Interviewer: The target is a DUF3310 domain-containing protein from Bifidobacterium: MNKHWVNDPINSPDHYTRSHPGMECIDLTVDTSFCMGNAIKYLWRYHSKGRPVEDLEKARWYLCRCIERGERIAWTRQQRDMLSRLIGQAETVVDCPEYRVWRGIALGDLDSALYDLDQLIEQEENQ

The starting nanobody, numbered sequentially along its chain, is: EVQLVESGGGLVQAGGSLRLSCAASGFTVSKNKMTWYRQAPGKEREWVAAISYHGITTYADSVKGRFTISRDNSKNTVYLQMNSLKPEDTAVYYCNVKLLVGSFSLNDYWGQGTQVTVSS

Predicted complex (target, then binder):
């Protein structure tokens, strides 16, 4: 069931993070670990809740726990489709930290995701 | 077509060194996390070392300080320098990449492996 912005098309990671048509965060986080689910949750919503740096720092905390635990993720088909929408089509289309954070999570490159998340936090602190 | 071809394995005395290579085609090594695994007879495949997209290296505790992962972007190749080898390092070594293919298809790719045998 589509509970998000039905008519807001996904054109890039930046536009996508402010609009998630046809997707619910829970549909991505179900069956993930607690730490990965929370990292995704805070990364999903940080534009929407008025405290973006605080949300990104929470995402960072949980992502660090995933790395410490050596977590490996096997995505379901539905989760892969959702990650595709979050990332977009081309790896070279958008050069922004948020796109690279999602890409790192999807590919299981959590060390790189953490690096890019730190860049995203710095970017939001300078707004 | 995505391909990974490992080489550089062989027989070496304990305390010796080997450098493994993983030549990649069909994707760009420097844009992806590259990982080395190994599998000894009768045992499960074991993670050994990885180099992230941003070049951050990580190692299993059993090889830390002895093995070094690196890459040469001009040759589209990943290396595993193995020093101070022990009989316990005897295994088939594999390189691995996870890729997004097409609009989004998350696939694992493996090489055929290269045998490393460390004699006591």
């Amino acid at each position: 069931m589509n509970k998000h912005w039905v008519n807001d098309p996904i054109n890039s990671p930046d536009h996508y993070t402010r609009s998630h048509p046809g997707m619910e965060c829970i549909d991505l986080t179900v069956d993930t670990s607690f730490c990965m689910g929370n990292a995704i949750k805070y990364l999903w919503r940080y534009h929407s809740k008025g405290r973006p740096v605080e949300d990104l720092e929470k995402a960072r905390w949980y992502l660090c726990r995933c790395i410490e635990r050596g977590e490996r993720i096997a995505w379901t088909r539905q989760q892969r489709d959702m990650l595709s929408r979050l990332i977009g089509q081309a790896e070279t289309v958008v050069d922004c930290p948020e796109y690279r954070v999602w890409r790192g999570i999807a590919l299981g490159d959590l060390d790189s995701a953490l690096y890019d998340l730190d860049q995203l936090i710095e970017q939001e602190e300078n707004q | 077509e995505v391909q990974l071809v490992e080489s550089g394995g062989g027989l070496v005395q304990a305390g010796g060194s080997l450098r493994l290579s993983c030549a990649a085609s069909g994707f760009t090594v420097s844009k992806n996390k590259m990982t080395w695994y190994r599998q000894a007879p009768g045992k499960e495949r074991e993670w050994v070392a990885a180099i992230s997209y941003h070049g951050i290296t990580t190692y299993a505790d059993s090889v830390k300080g002895r093995f070094t992962i690196s890459r040469d972007n001009s040759k589209n190749t990943v290396y595993l320098q193995m020093n101070s080898l022990k009989p316990e390092d005897t295994a088939v070594y594999y390189c691995n990449v996870k890729l997004l293919v097409g609009s989004f298809s998350l696939n694992d790719y493996w090489g055929q492996g290269t045998q490393v045998t460390v004699s006591s």

Designer: Every structure and outcome here is a model's prediction, untested by experiment.

Interviewer: The first step changes the binder's tyrosine 53 to alanine, lysine 98 to valine and serine 105 to threonine. Should I prioritize this variant?

Designer: Yes, predicted binding rises, and it becomes the working design. In CDR2, Ala53 gives up the ring's contact with target Ser112 but keeps the backbone hydrogen bonds to target Asp109 and Ser112. In CDR3, Val98 rests against target Leu107 as the lysine does, perhaps suiting that greasy neighbor better without a charge. Thr105 grazes target Ser84, where the serine has no steady contact.

Elsewhere, binder Leu106 gains contact with target Ala106, while binder Lys31 loses its backbone hydrogen bond to target Arg103 and binder His54 stops pressing against target Asp116. No single swap can take the credit.

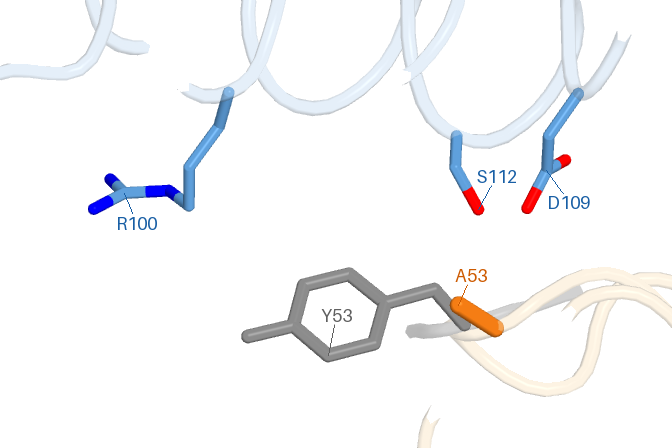
Tyrosine 53 to alanine near target Arg100, Asp109 and Ser112, with the old side chain gray, the new one orange and target residues blue. Here and below, any dashes link polar atoms that lie close in one sampled model; the text follows the consensus of the predictions, so the two can differ.

Interviewer: What affinity change is expected from serine 52 to arginine, threonine 58 to phenylalanine and leucine 100 to serine?

Designer: A large predicted decrease, so none is kept. In the working design's CDR2, Ser52 hydrogen-bonds to target Ser112 and Thr58 brushes target Asp111, while Leu100 in CDR3 lies against target Ile87. The variant can't be placed reliably on the target. Arginine might crowd the serine's site, or shrinking the leucine might remove useful hydrophobic contact, but the causes can't be separated.

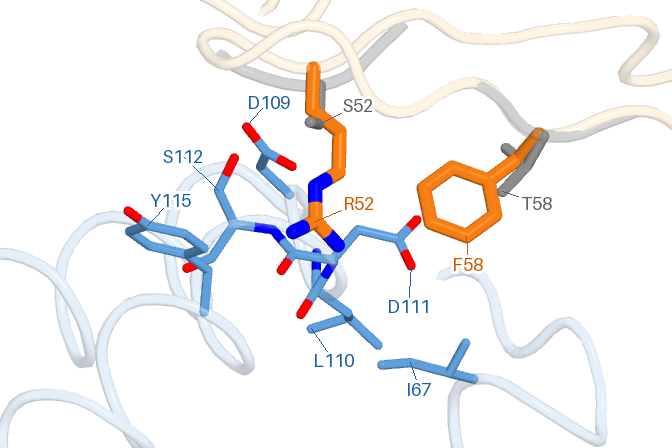
Serine 52 to arginine and threonine 58 to phenylalanine, overlaid on the earlier design's pose near target Asp109, Asp111, Ser112 and Tyr115.

Interviewer: Is isoleucine 56 to valine deleterious to binding?

Designer: No, it is predicted to be about neutral. Both side chains at this CDR2 position sit against target Asp111, so the extra carbon of isoleucine seems to add little. The working design keeps Ile56.

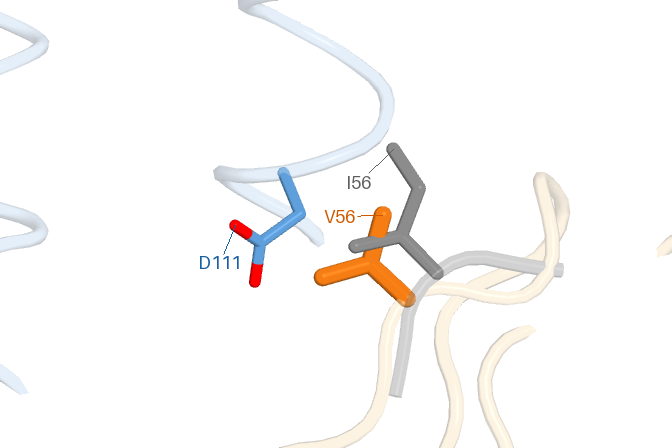
Isoleucine 56 to valine beside target Asp111.

Interviewer: Tell me whether serine 52 to threonine affects how the binder binds.

Designer: It seems to: predicted binding weakens greatly, and Ser52 stays. Threonine retains a hydroxyl that could in principle hydrogen-bond to target Ser112, yet no dependable binding arrangement emerges. Since this swap comes alone, I infer that the site has little room for even an added methyl group, or that the branching disturbs the loop.

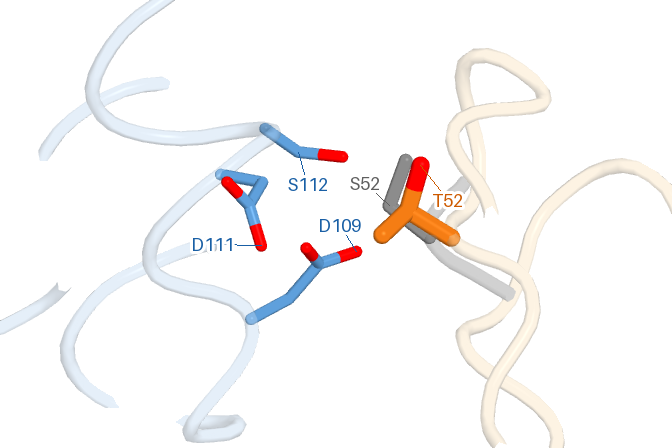
Serine 52 to threonine near target Asp109, Asp111 and Ser112.

Interviewer: Up, down or flat: what does threonine 105 to tyrosine do?

Designer: Flat, by the prediction. Binder Thr105 only skims target Ser84, and the tyrosine just adds a glancing contact with target Arg77. The position appears to lie at the rim, where a ring fits but gains little. Thr105 remains.

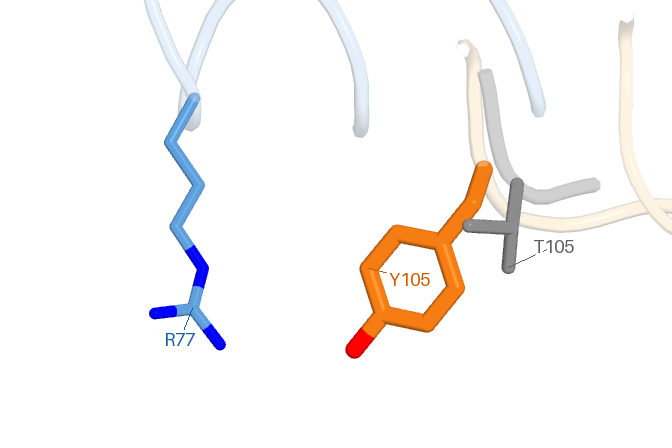
Threonine 105 to tyrosine near target Arg77.

Interviewer: Should I prioritize serine 52 to asparagine together with isoleucine 56 to leucine?

Designer: No, predicted binding falls sharply, and both are dropped. The original residues hydrogen-bond to target Ser112 and lean on target Asp111, respectively, whereas the variant's placement is uncertain. Asparagine, like arginine and threonine, is larger than serine, which fits a cramped site at binder position 52. The leucine could also contribute.

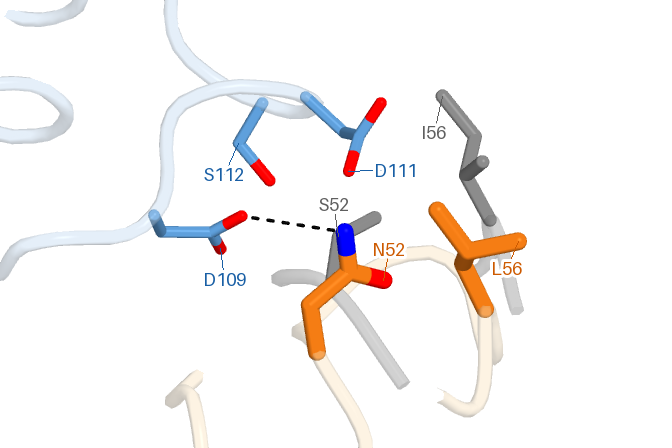
Serine 52 to asparagine and isoleucine 56 to leucine near target Asp109, Asp111 and Ser112.

Interviewer: What is the expected affinity change for leucine 99 to aspartate with aspartate 108 to leucine?

Designer: A large computed decrease, so the working design stands. Both positions are in CDR3. Asp99 trades a faint contact with target Leu107 for a salt bridge to target Arg103. That arginine also gains a backbone hydrogen bond from binder Lys31 and contact with binder Leu100. However, binder Asp108's salt bridge to target Arg80 disappears, and the leucine replacing it finds no steady partner. The lost bridge may matter more than the new one, or Leu99 may be needed to shape the loop.

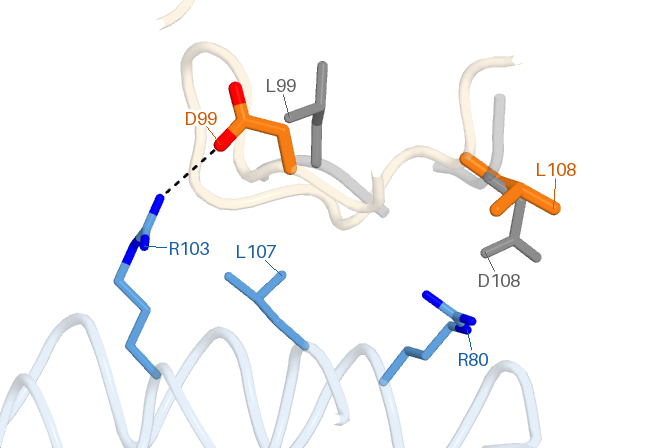
Leucine 99 to aspartate and aspartate 108 to leucine with target Arg80, Arg103 and Leu107.

Interviewer: Is leucine 99 to phenylalanine deleterious?

Designer: Yes, it is predicted to weaken binding, and Leu99 stays. Either side chain makes only slight contact with target Leu107, so the contacts don't explain the decline.

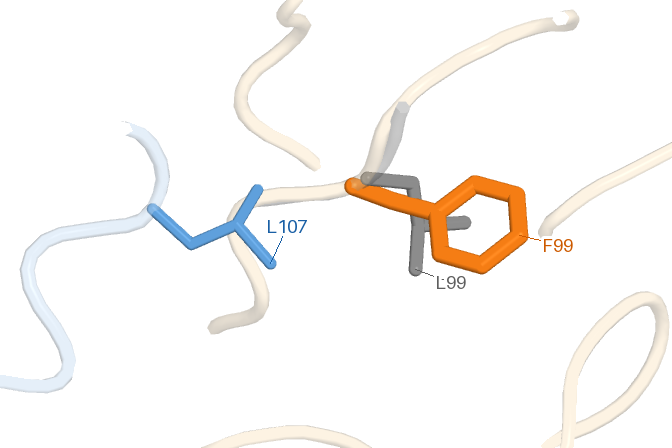
Leucine 99 to phenylalanine near target Leu107.

Interviewer: Tell me whether histidine 54 to tyrosine, with leucine 106 to isoleucine, affects binding.

Designer: It seems to: modelled binding improves, and both swaps enter the working design. In CDR2, Tyr54 keeps the histidine's backbone hydrogen bond to target Ser112 and its contacts with target Ser112 and Tyr115. It also lies against target Asp116 and hydrogen-bonds to it, as suits a longer ring tipped with a hydroxyl.

In CDR3, Ile106 keeps the backbone hydrogen bond to target Arg80 and the contacts with target Arg80 and Leu107, but loses touch with target Ala106. The new contacts belong to the tyrosine, though neither swap is isolated.

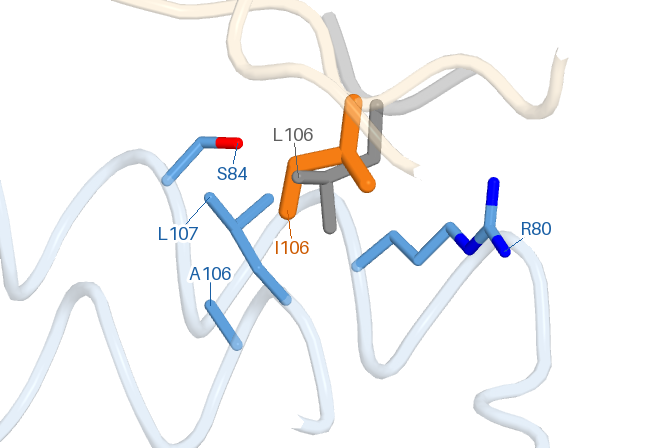
Leucine 106 to isoleucine among target Arg80, Ser84, Ala106 and Leu107.

Interviewer: Up, down or flat for tyrosine 54 to asparagine plus isoleucine 106 to tyrosine?

Designer: Far down in the prediction, and neither is retained. The shorter Asn54 still holds target Ser112 and adds a hydrogen bond to the backbone of target Asp111, but no longer reaches target Tyr115 or Asp116. Binder Tyr106 contacts target Arg80, Ala106 and Leu107, yet loses the backbone hydrogen bond to Arg80.

Other CDR3 contacts go too: binder Val98 leaves target Leu107, binder Leu100 leaves target Ile87, and binder Asp108 loses its salt bridge to target Arg80. The bulky ring may displace the loop, though both swaps could be costly.

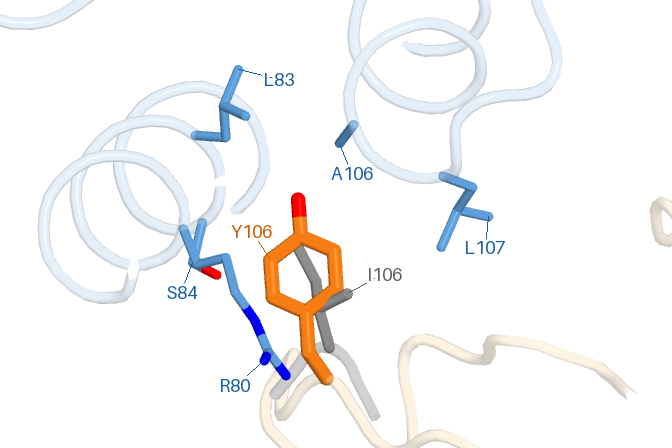
Isoleucine 106 to tyrosine among target Arg80, Leu83, Ser84, Ala106 and Leu107.

Interviewer: Should I prioritize tyrosine 54 to arginine with valine 98 to asparagine?

Designer: No, predicted binding falls, so the working design is unchanged. Binder Arg54 keeps the contacts with target Ser112 and Tyr115 and forms a salt bridge with target Asp116. But it also brings its positive charge close to target Arg100, which may offset that attraction. Meanwhile, the polar binder Asn98 only grazes target Leu107, where valine sits snugly. Either could account for the decline.

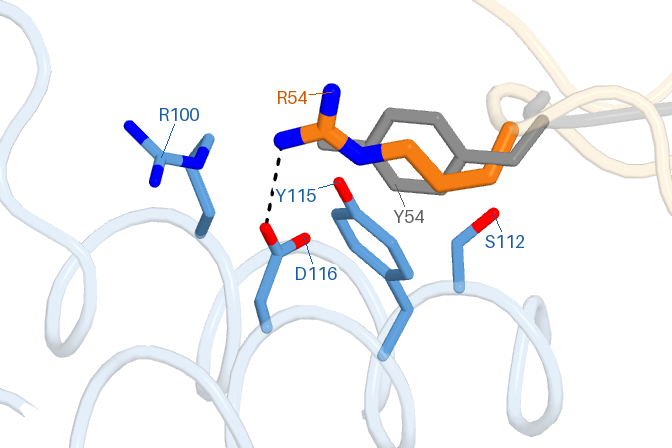
Tyrosine 54 to arginine with target Arg100, Ser112, Tyr115 and Asp116.

Interviewer: What affinity change is expected for serine 103 to aspartate?

Designer: A predicted increase, and Asp103 joins the working design. Neither serine nor aspartate at this CDR3 position contacts the target steadily. The gains are among its neighbors: binder Leu100 now rests against target Arg103 and Leu107, and binder Phe104 against target Ser84. The aspartate may favor a loop shape that seats those side chains better, or its charge may suit the arginines on this face. Both explanations are inferences.

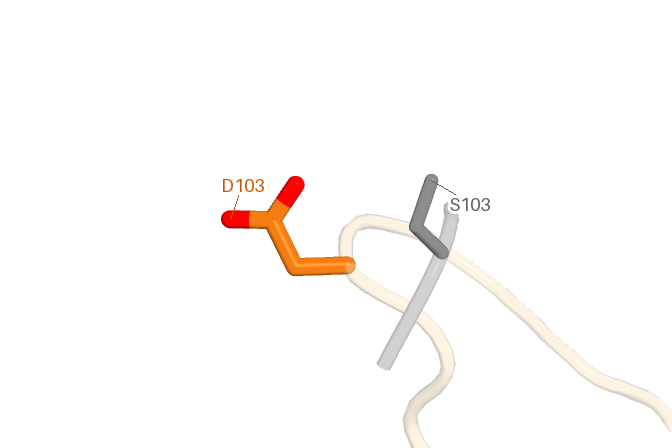
Serine 103 to aspartate, with no target residue close enough to be drawn.

Interviewer: Is it deleterious to combine lysine 33 to tyrosine, isoleucine 106 to tyrosine and asparagine 107 to aspartate?

Designer: Yes, severely so in the prediction, and all are discarded. In the working design, Lys33 in CDR1 hydrogen-bonds to the backbone of target Gly108 and lies along target Asp109, where a positive side chain seems well suited. Binder Ile106 holds target Arg80, which binder Asn107 just brushes. The variant has no trustworthy placement to compare. Tyrosine at binder position 106 again accompanies a large drop, but again it has company.

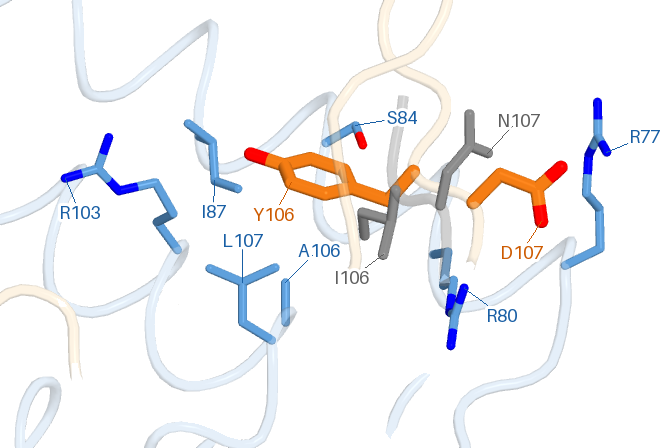
Isoleucine 106 to tyrosine and asparagine 107 to aspartate near target Arg77, Arg80, Ser84, Ala106 and Leu107.

Interviewer: Tell me whether tyrosine 54 to phenylalanine, threonine 58 to glycine and aspartate 108 to glycine together affect binding.

Designer: They seem to: computed binding weakens greatly, and none carries forward. The model can't settle on how this variant sits. Chemically, phenylalanine lacks the hydroxyl for hydrogen bonding to target Asp116, and glycine at binder position 108 can't form the salt bridge to target Arg80. Binder Thr58 has only a light contact with target Asp111 to lose, though glycines might also loosen the binder's backbone. The share of each is unknown.

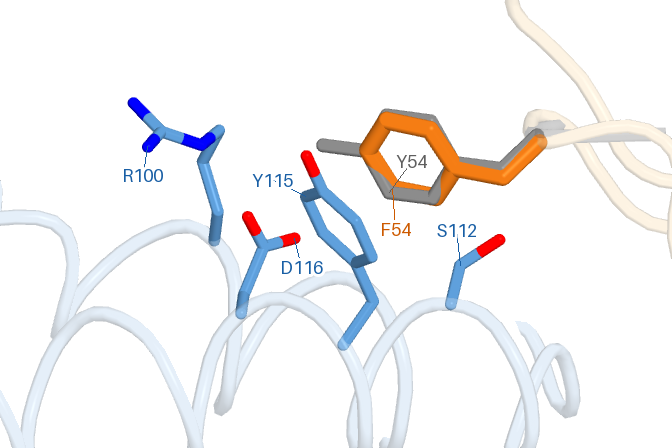
Tyrosine 54 to phenylalanine near target Arg100, Ser112, Tyr115 and Asp116.

Interviewer: Up, down or flat for leucine 99 to phenylalanine in the current working design?

Designer: Down, as predicted earlier, so Leu99 stays. Both residues again only skim target Leu107. The ring might fit poorly within the binder's own loop, but the contacts offer no explanation.

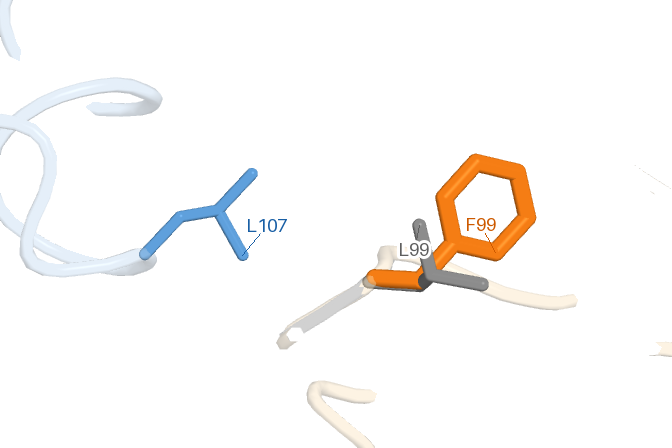
Leucine 99 to phenylalanine beside target Leu107.

Interviewer: Which design comes out best overall?

Designer: The one carrying Ala53, Tyr54, Val98, Asp103, Thr105 and Ile106. It is predicted to bind far better than the start, with a confidently modelled interface: EVQLVESGGGLVQAGGSLRLSCAASGFTVSKNKMTWYRQAPGKEREWVAAISAYGITTYADSVKGRFTISRDNSKNTVYLQMNSLKPEDTAVYYCNVVLLVGDFTINDYWGQGTQVTVSS

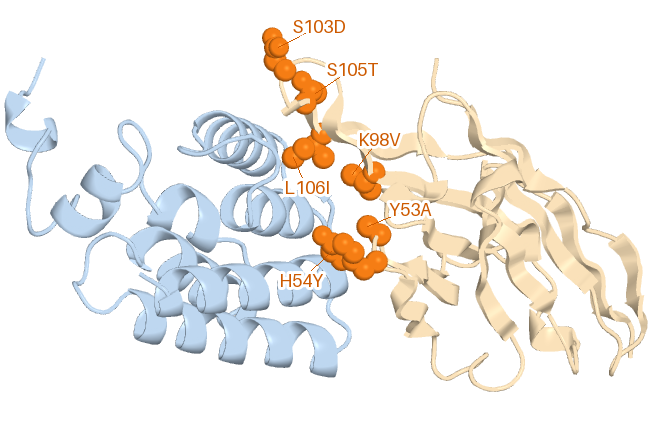
The whole final complex, with the target pale blue, the binder pale orange and side chains that differ from the start as orange spheres.

Interviewer: What does this target want from a binder?

Designer: Along the target's stretch from Asp109 to Asp116, the predictions favor a close-fitting CDR2. That means a small serine at binder position 52, backbone hydrogen bonds from 53 and 54, and a tyrosine at 54 reaching target Tyr115 and Asp116. Isoleucine or valine serves at 56. From CDR1, Asn32 hydrogen-bonds to target Arg103 and Lys33 to the backbone of target Gly108, while framework Trp47 lies against target Arg72.

In CDR3, they favor hydrophobic side chains: Val98 and Leu100 against target Leu107, Leu100 and Phe104 against target Ile87, and Ile106 against target Arg80. Binder Asp108 pairs with that same arginine, and binder Asp103 appears to help indirectly.

They disfavor enlarging binder Ser52 or putting phenylalanine at 99. Less certainly, because those swaps come in combinations, they argue against tyrosine at 106, asparagine at 98, and replacing Tyr54 or Asp108. A new salt bridge is no guarantee of better predicted binding when existing contacts are lost or a like charge sits nearby.